Client: What surface does this minibinder cover on its target, UPF0301 protein HK11_12785 from Acetobacteraceae?

Target: MGSHSSLPSVVRFAESLTGKLLIASPVMVGTPFAGAVIYICAHSDEGGAMGFVINHHLPKKVVDDLLEQLQIAQMSSVHRVLVSAGGPVDITRGFILHSGEWQSEDGLSVTPDVTLSASISVLKEMAEGHGPRQALLAMGHASWVPGQLEEEVLLQNSWLIAPFSRDILFGKDFEQKWRQALASINLDPSQLTGQTGRA

Starting binder: MSEFFRKLRDVLRLFMAAYILYNGSGDDEYDDEDDSVLFDGRRYDLDDEDDMERLMDHMERNHPEEFEEFMDDFERRQ

Modelled complex:
């Protein structure tokens, strides 16, 4: 029996959070994750978790330069490619979350609806009139060591859990994603105690 | 500005904007209009090669692991 199979029995989920959304709770006010929505691309008892913030903007000049460097700034469908500051880890490394109806060569199928790729070839396929219907380029990511996400959700109340939504993940209105994710679990911002203008 | 320094600036811009967002103090900022960075109490003009070098020297001395990440990314983009 390995030490990870005997992890402290304090906190565990019945099911993996892979493919779910995390919604930053009021506990996160004052942190870089205030108001964040995170898509979880991997979660297990032994491996911890990995995810991407899907609603944090990078500055316009940064995005413009990035798209120009990737040679996709000129494509007629560039508006289908969103760019998010995905998290604090490996912050210049880009990952692409894309809709799952298209098979990327190097992609990891996170769920039937979402594939994760570390290759810009997906974006070039879209520029050529192929590729997936929707994509989000995340620069950087968030990670949790084994047990950490469970503690943050269940003991610290840092995150609420929401089901996957294509419209939220690939939505263009970053400012609405937090509210939309709350609505998907039947919550409105006014229902969260202690959030009235203090942040 | 040489082609080398322009490429260096572009990667530094991305790195600093993302770094400050997730790791910066409340006083740190990237100013998109001026292409400048307020970081650890000092402002650096990313259109100025001397300021870029001073920022990178500061990162190397005070944030060495992150500076190595930046340099690795810059080298990958060449």
């Amino acid at each position: 029996m390995g030490s990870h199979s005997s992890l402290p029995s304090v906190v565990r989920f019945a099911e993996s959070l892979t493919g779910k959304l995390l919604i930053a709770s009021p506990v996160m006010v004052g942190t870089p994750f205030a108001g964040a929505v995170i898509y979880i691309c991997a979660h297990s008892d032994e491996g911890g978790a990995m995810g991407f913030v899907i609603n944090h903007h990078l500055p316009k000049k940064v995005v413009d330069d990035l798209l120009e460097q990737l040679q996709i700034a000129q494509m007629s469908s560039v508006h289908r490619v969103l760019v998010s500051a995905g998290g604090p880890v490996d912050i210049t490394r880009g990952f692409i979350l894309h809709s799952g109806e298209w098979q990327s060569e190097d992609g990891l199928s996170v769920t039937p609806d979402v594939t994760l790729s570390a290759s810009i070839s997906v974006l070039k396929e879209m520029a050529e009139g192929h590729g997936p219907r929707q994509a989000l380029l995340a620069m950087g990511h968030a990670s949790w060591v084994p047990g950490q996400l469970e503690e943050e959700v269940l003991l610290q109340n840092s995150w609420l859990i929401a089901p996957f939504s294509r419209d939220i993940l690939f939505g263009k209105d970053f400012e609405q994603k937090w509210r939309q994710a709350l609505a998907s679990i039947n919550l409105d911002p006014s229902q969260l105690t202690g959030q009235t203008g203090r942040a | 500005m040489s082609e080398f320094f322009r490429k260096l600036r572009d990667v530094l811009r991305l790195f600093m904007a993302a770094y400050i967002l997730y790791n910066g103090s409340g006083d740190d900022e990237y100013d998109d209009e001026d292409d400048s960075v307020l970081f650890d109490g000092r402002r650096y003009d990313l259109d100025d090669e001397d300021d870029m070098e001073r920022l990178m020297d500061h990162m190397e001395r005070n944030h060495p692991e992150e500076f190595e990440e930046f340099m690795d990314d810059f080298e990958r983009r060449q």

Consultant: A largely nonpolar patch of loops and strands, beside a helix bearing both charges. All structures and binding outcomes here are computer predictions, not measurements.

Client: Take Ala17Phe + Tyr30Met + Asp32Glu + Asp73Gln. The binder's Ala17, Tyr30 and Asp32 touch target Pro59. Asp32 also hydrogen-bonds to the target backbone at Lys60 and Lys61, and Asp73 to target Thr92.

Consultant: This mutant comes out far behind the start in the prediction. Phe17 adds target Leu58 and Gln73 holds Thr92, but Met30 only grazes Pro59 and Glu32 loses the backbone bonds. Those losses may matter, though no edit is isolated.

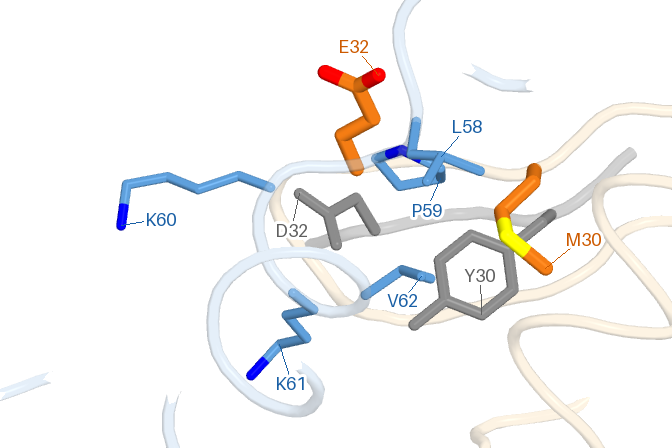
Asp32Glu + Tyr30Met near target Pro59, Lys60 and Lys61, with old side chains gray, new ones orange and target residues blue. Each close-up shows one of several predicted models, with close polar atoms joined by dashes; only those that persist from model to model count as bonds in the text.

Client: And Glu69Arg? This helix 3 glutamate lies near the target's similarly charged Asp90.

Consultant: It is predicted to be harmless, but the start remains the incumbent. Arg69 finds no lasting partner, and the original repulsion probably costs little.

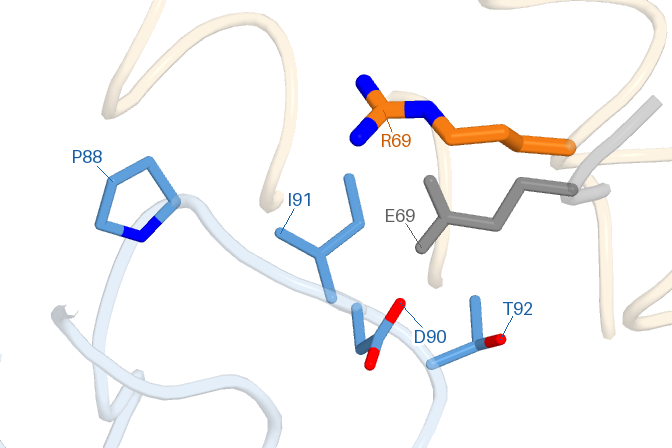
Glu69Arg near target Asp90.

Client: What about Leu14Glu, where helix 1 meets target Leu58, Val62 and Thr92?

Consultant: That comes out behind. Glu14 keeps only Val62, and helix 3 loses hydrogen bonds to Thr92. A charge probably suits this greasy patch poorly.

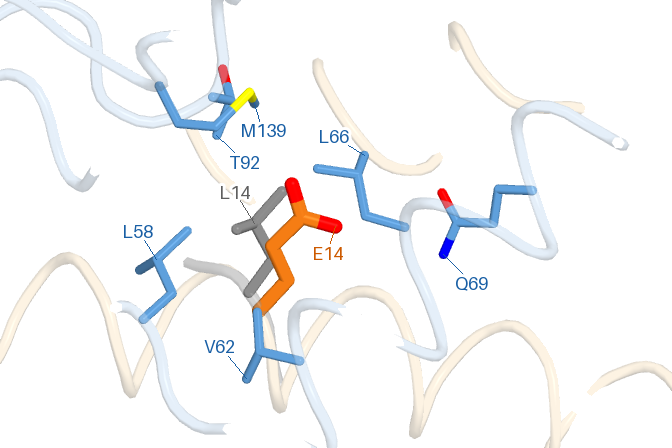
Leu14Glu among target Leu58, Val62 and Thr92.

Client: Asp32Tyr replaces the loop aspartate that bonds to the target backbone.

Consultant: The edit is predicted to be harmful. Tyr32 touches target Pro59 without those bonds, which seem to need a short carboxylate.

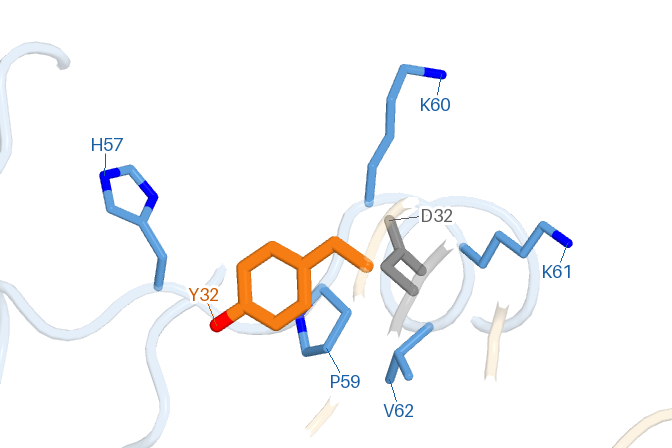
Asp32Tyr beside target Pro59, Lys60 and Lys61.

Client: Met16Pro changes a helix 1 residue with no consistent target contact. Does it matter?

Consultant: It falls far behind, and the binder cannot be placed reliably. Proline lacks a backbone amide hydrogen and probably disrupts the helix.

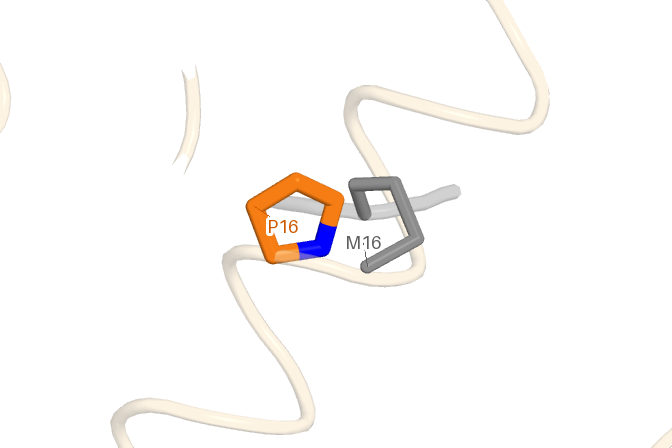
Met16Pro overlaid on the earlier design's pose, with no target residue close enough to draw.

Client: How about Asp10Lys? This helix 1 aspartate sits near target Asp65.

Consultant: It comes out ahead in the prediction and becomes the incumbent. Lys10 touches target Asp65 and Gln69 and forms a salt bridge with Glu68, plausibly turning repulsion into attraction.

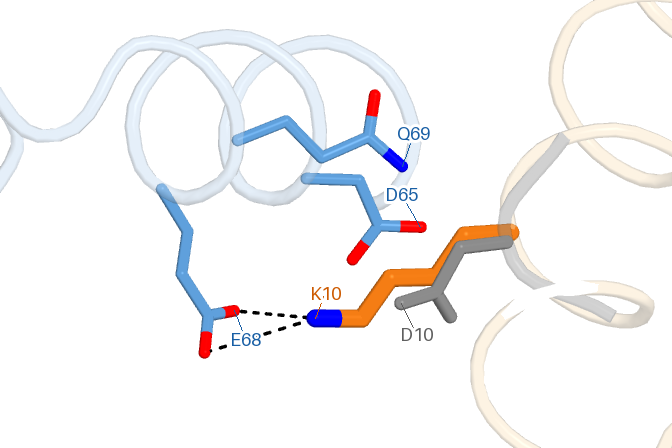
Asp10Lys near target Asp65, Glu68 and Gln69.

Client: Tyr22His? This helix 1 tyrosine contacts target Phe33, His56, Ala85, Gly87 and Pro88, hydrogen-bonding to His56 and the Ala85 backbone.

Consultant: The prediction puts it behind. His22 bonds to the Gly87 backbone instead and loses Phe33 and His56. The smaller ring apparently cannot span the site.

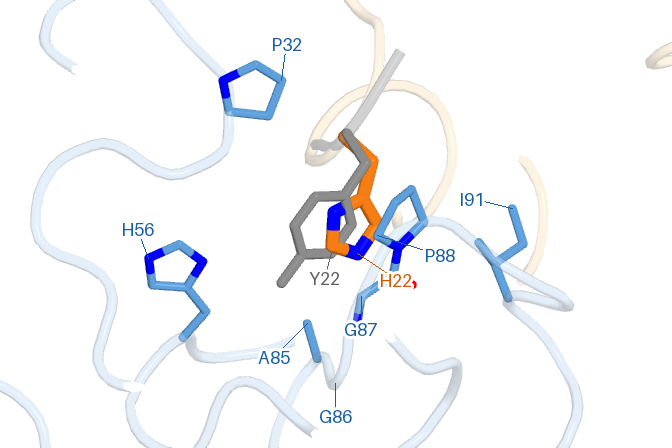
Tyr22His near target His56, Ala85 and Gly87.

Client: Consider Arg13Met + Phe15Glu, in helix 1. Arg13 touches target Lys61 and Val62 and pairs with Asp65, while Phe15 rests against target Ile91 and Thr92.

Consultant: Together they are predicted to be very harmful. Met13 keeps only Val62, Glu15 only Ile91, and binder Lys10 loses its salt bridge. Lost charge pairing and nonpolar cover may both contribute.

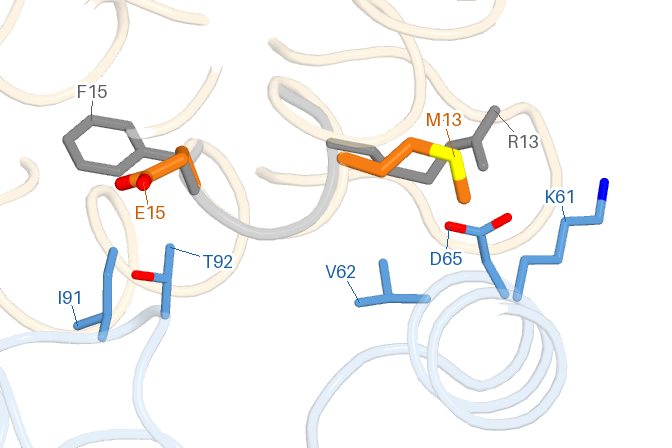
Arg13Met + Phe15Glu near target Val62, Asp65 and Ile91.

Client: And Lys10His + Arg13Glu + Leu21His + Asp32Val? That changes both salt-bridging residues, a helix 1 leucine touching target His56, and the loop aspartate.

Consultant: It comes out far behind. Glu13 pairs with target Lys61 but faces Asp65, and His21 bonds to target Pro32's backbone. The original salt bridges and the loop's backbone bonds vanish, probably outweighing the gains.

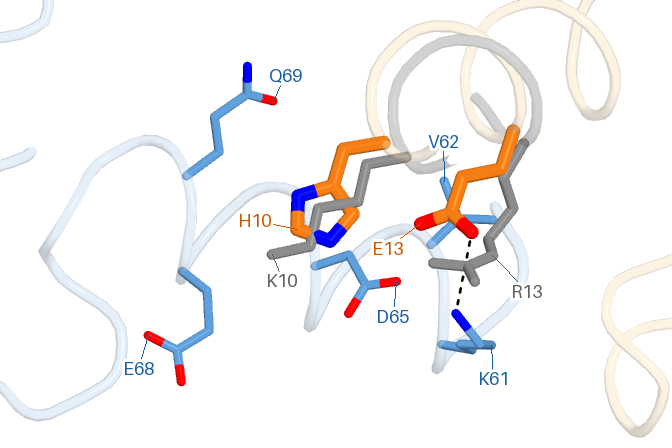
Arg13Glu + Lys10His near target Lys61, Asp65 and Glu68.

Client: Ala18Met? This helix 1 alanine touches only target Ile91.

Consultant: It is predicted to be helpful and joins the incumbent. Met18 also reaches target Leu58, Ala85 and Met139, apparently filling a nonpolar hollow.

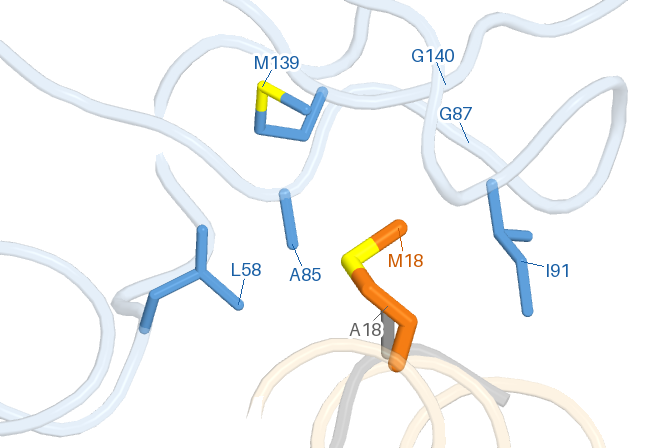
Ala18Met among target Leu58, Ala85, Ile91 and Met139.

Client: What of Lys10Asp + Met18Arg + Gly24Val + Asp73Glu? Lys10 pairs with target Glu68, Met18 occupies that hollow, loop residue Gly24 has no regular partner, and Asp73 bonds to target Thr92.

Consultant: This lands far behind, with no trustworthy placement to read contacts from. Renewed repulsion and a buried charge are plausible causes.

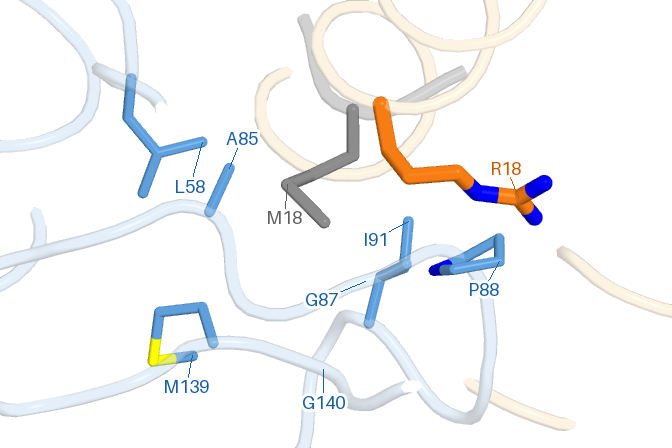
Met18Arg near target Leu58, Ile91 and Met139.

Client: Asp28Glu + Asp57Glu alters a loop and helix 2, at positions without persistent target contacts.

Consultant: The pair comes out ahead, and both edits carry forward. Neither glutamate engages the target. Binder Arg13 regains target Val62, and binder Asp32 adds a backbone hydrogen bond to target Lys61, but the contacts don't clearly explain the gain.

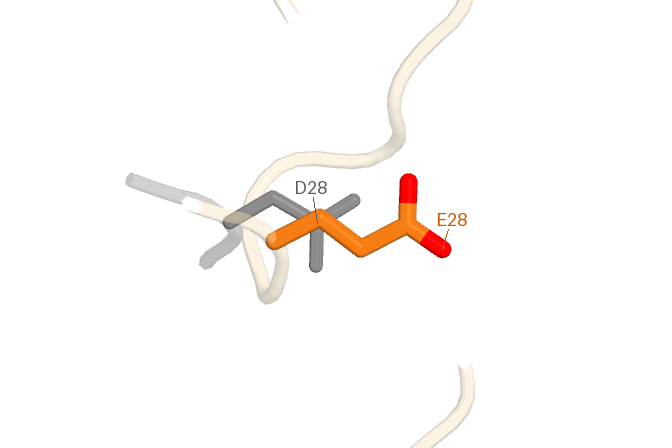
Asp28Glu, with no target residue close enough to draw.

Client: Now Tyr19Phe + Asn23Tyr + Asp34Leu + Asp73Ala. In helix 1, Tyr19 grazes target Ile91 and Asn23 lacks a partner, as does loop residue Asp34. Asp73 bonds to target Thr92.

Consultant: The set is predicted to be helpful and gives the new incumbent. Tyr23 lies against target Pro88 and bonds to its backbone. Ala73 still touches Thr92, while binder Arg76 supplies a hydrogen bond there. Phe19 and Leu34 add no contacts. Tyr23 may contribute, but the credit cannot be divided.

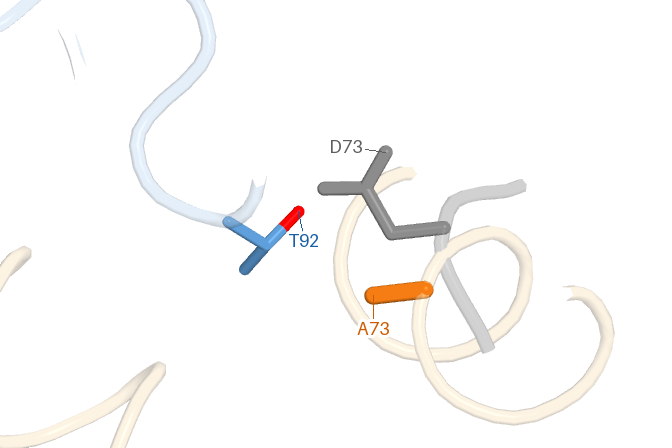
Asp73Ala beside target Thr92.

Client: Lys10Arg + Met18Trp? These replace the partner of target Glu68 and the methionine in the hollow.

Consultant: The mutant comes out far behind. Arg10 loses the salt bridge. Trp18 meets target Pro88 and Ile91 but misses Leu58, Ala85 and Met139. The ring may be too bulky, though either edit could be responsible.

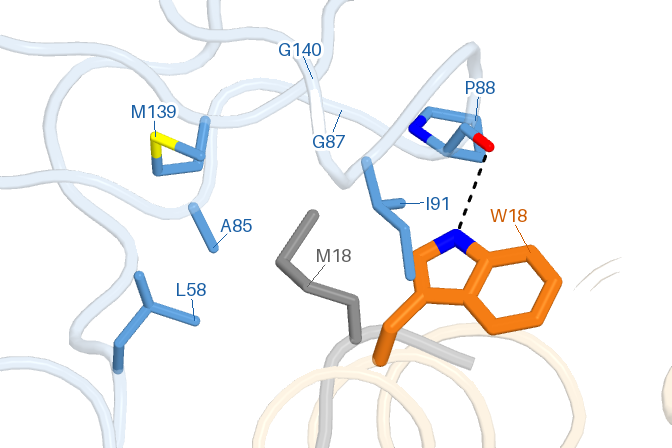
Met18Trp near target Leu58, Pro88, Ile91 and Met139.

Client: How does Tyr22Val fare? The tyrosine now stretches from target Pro32, Phe33 and His56 to Ala85, Gly87 and Pro88.

Consultant: It is predicted to be very harmful. Val22 retains only Pro88 and makes no hydrogen bonds to the target. As with histidine, reach seems to be lacking.

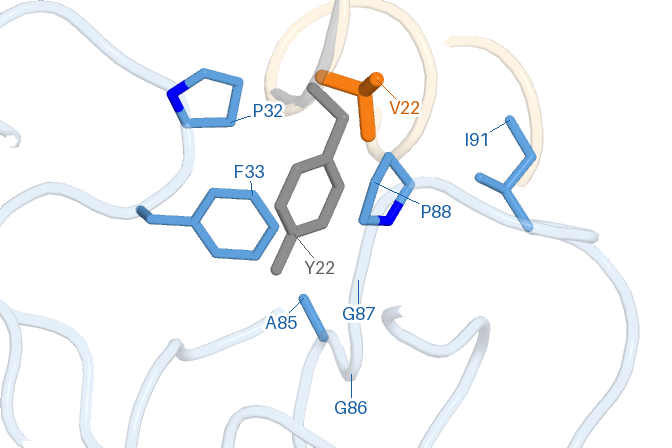
Tyr22Val near target Phe33, Ala85 and Pro88.

Client: And Ala17Lys, where helix 1 meets target Pro59?

Consultant: That ends up behind. Lys17 still touches Pro59, but binder Leu14 loses target Leu66 and binder Asp32 fits less closely against target Lys60. A long side chain may crowd this spot.

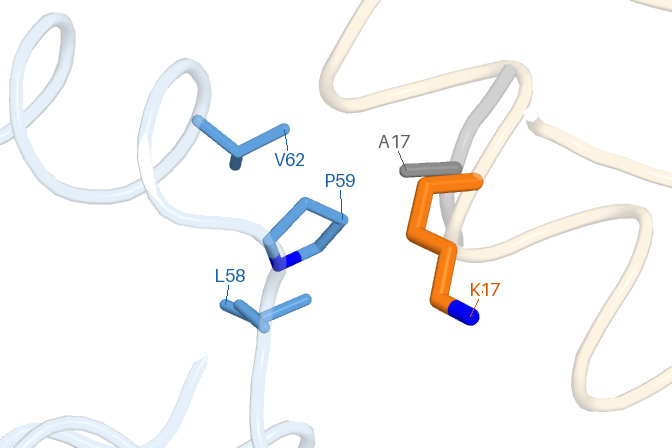
Ala17Lys near target Leu58, Pro59 and Val62.

Client: Phe15Asp replaces the ring lying against target Ile91 and Thr92.

Consultant: The prediction puts it far behind, without a dependable binding arrangement. Like the mutant containing Glu15, it suggests this position needs a nonpolar side chain.

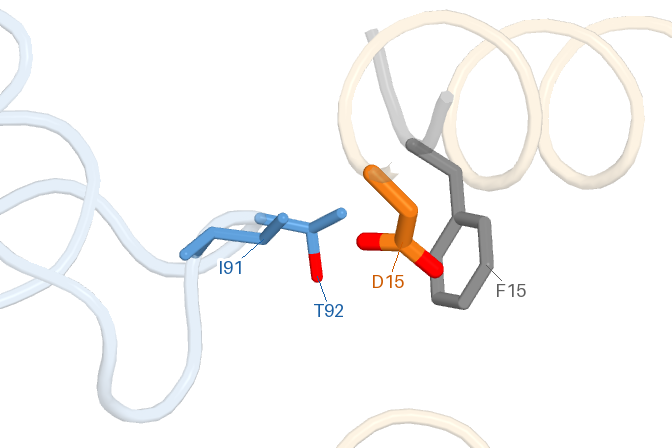
Phe15Asp near target Ile91 and Thr92.

Client: What about Asp35Thr? This strand 2 aspartate touches target Lys61.

Consultant: It is predicted to be harmful. Thr35 loses that contact, and binder Asp32 loses some of its hold on target Pro59, Lys60 and Lys61. The negative charge may help seat the loop.

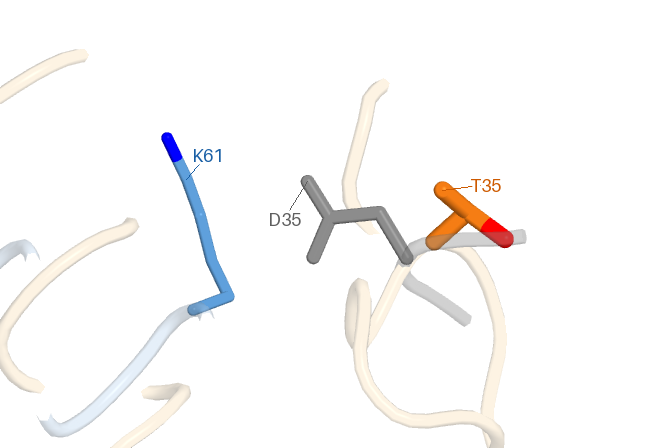
Asp35Thr near target Lys61.

Client: Which design is best overall?

Consultant: The incumbent, carrying Asp10Lys + Ala18Met + Tyr19Phe + Asn23Tyr + Asp28Glu + Asp34Leu + Asp57Glu + Asp73Ala. It comes out far ahead of the start, with a confidently predicted interface.

Its sequence: MSEFFRKLRKVLRLFMAMFILYYGSGDEEYDDELDSVLFDGRRYDLDDEDDMERLMEHMERNHPEEFEEFMDAFERRQ

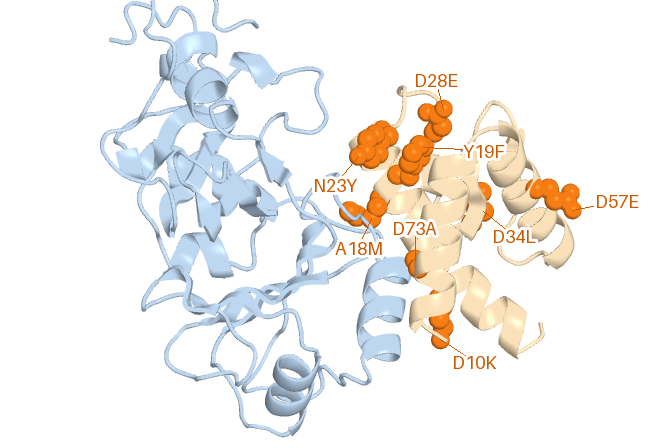
The final complex, with the target pale blue, the binder pale orange and side chains that differ from the start as orange spheres.

Client: So what does this target want from a binder?

Consultant: The predictions favor a helix with a nonpolar face: binder Leu14 against target Val62 and its neighbors, Phe15 over target Ile91 and Thr92, and flexible Met18 reaching target Leu58 and Met139. Binder Tyr22 supplies both a broad ring and hydrogen bonds, while position 17 seems best kept small.

Around that core, they favor binder Lys10 and Arg13 facing target Glu68 and Asp65, and binder Asp32 and Asp35 beside target Lys60 and Lys61. Binder Tyr23 at target Pro88 and the helix 3 arginines at target Thr92 extend the interface, though their separate worth is unknown.

They argue against acids at binder positions 14 and 15, smaller residues at 22, proline within helix 1, and replacing Asp32 or Asp35. Charge or great bulk at 18 also looks risky, on evidence from combined edits only.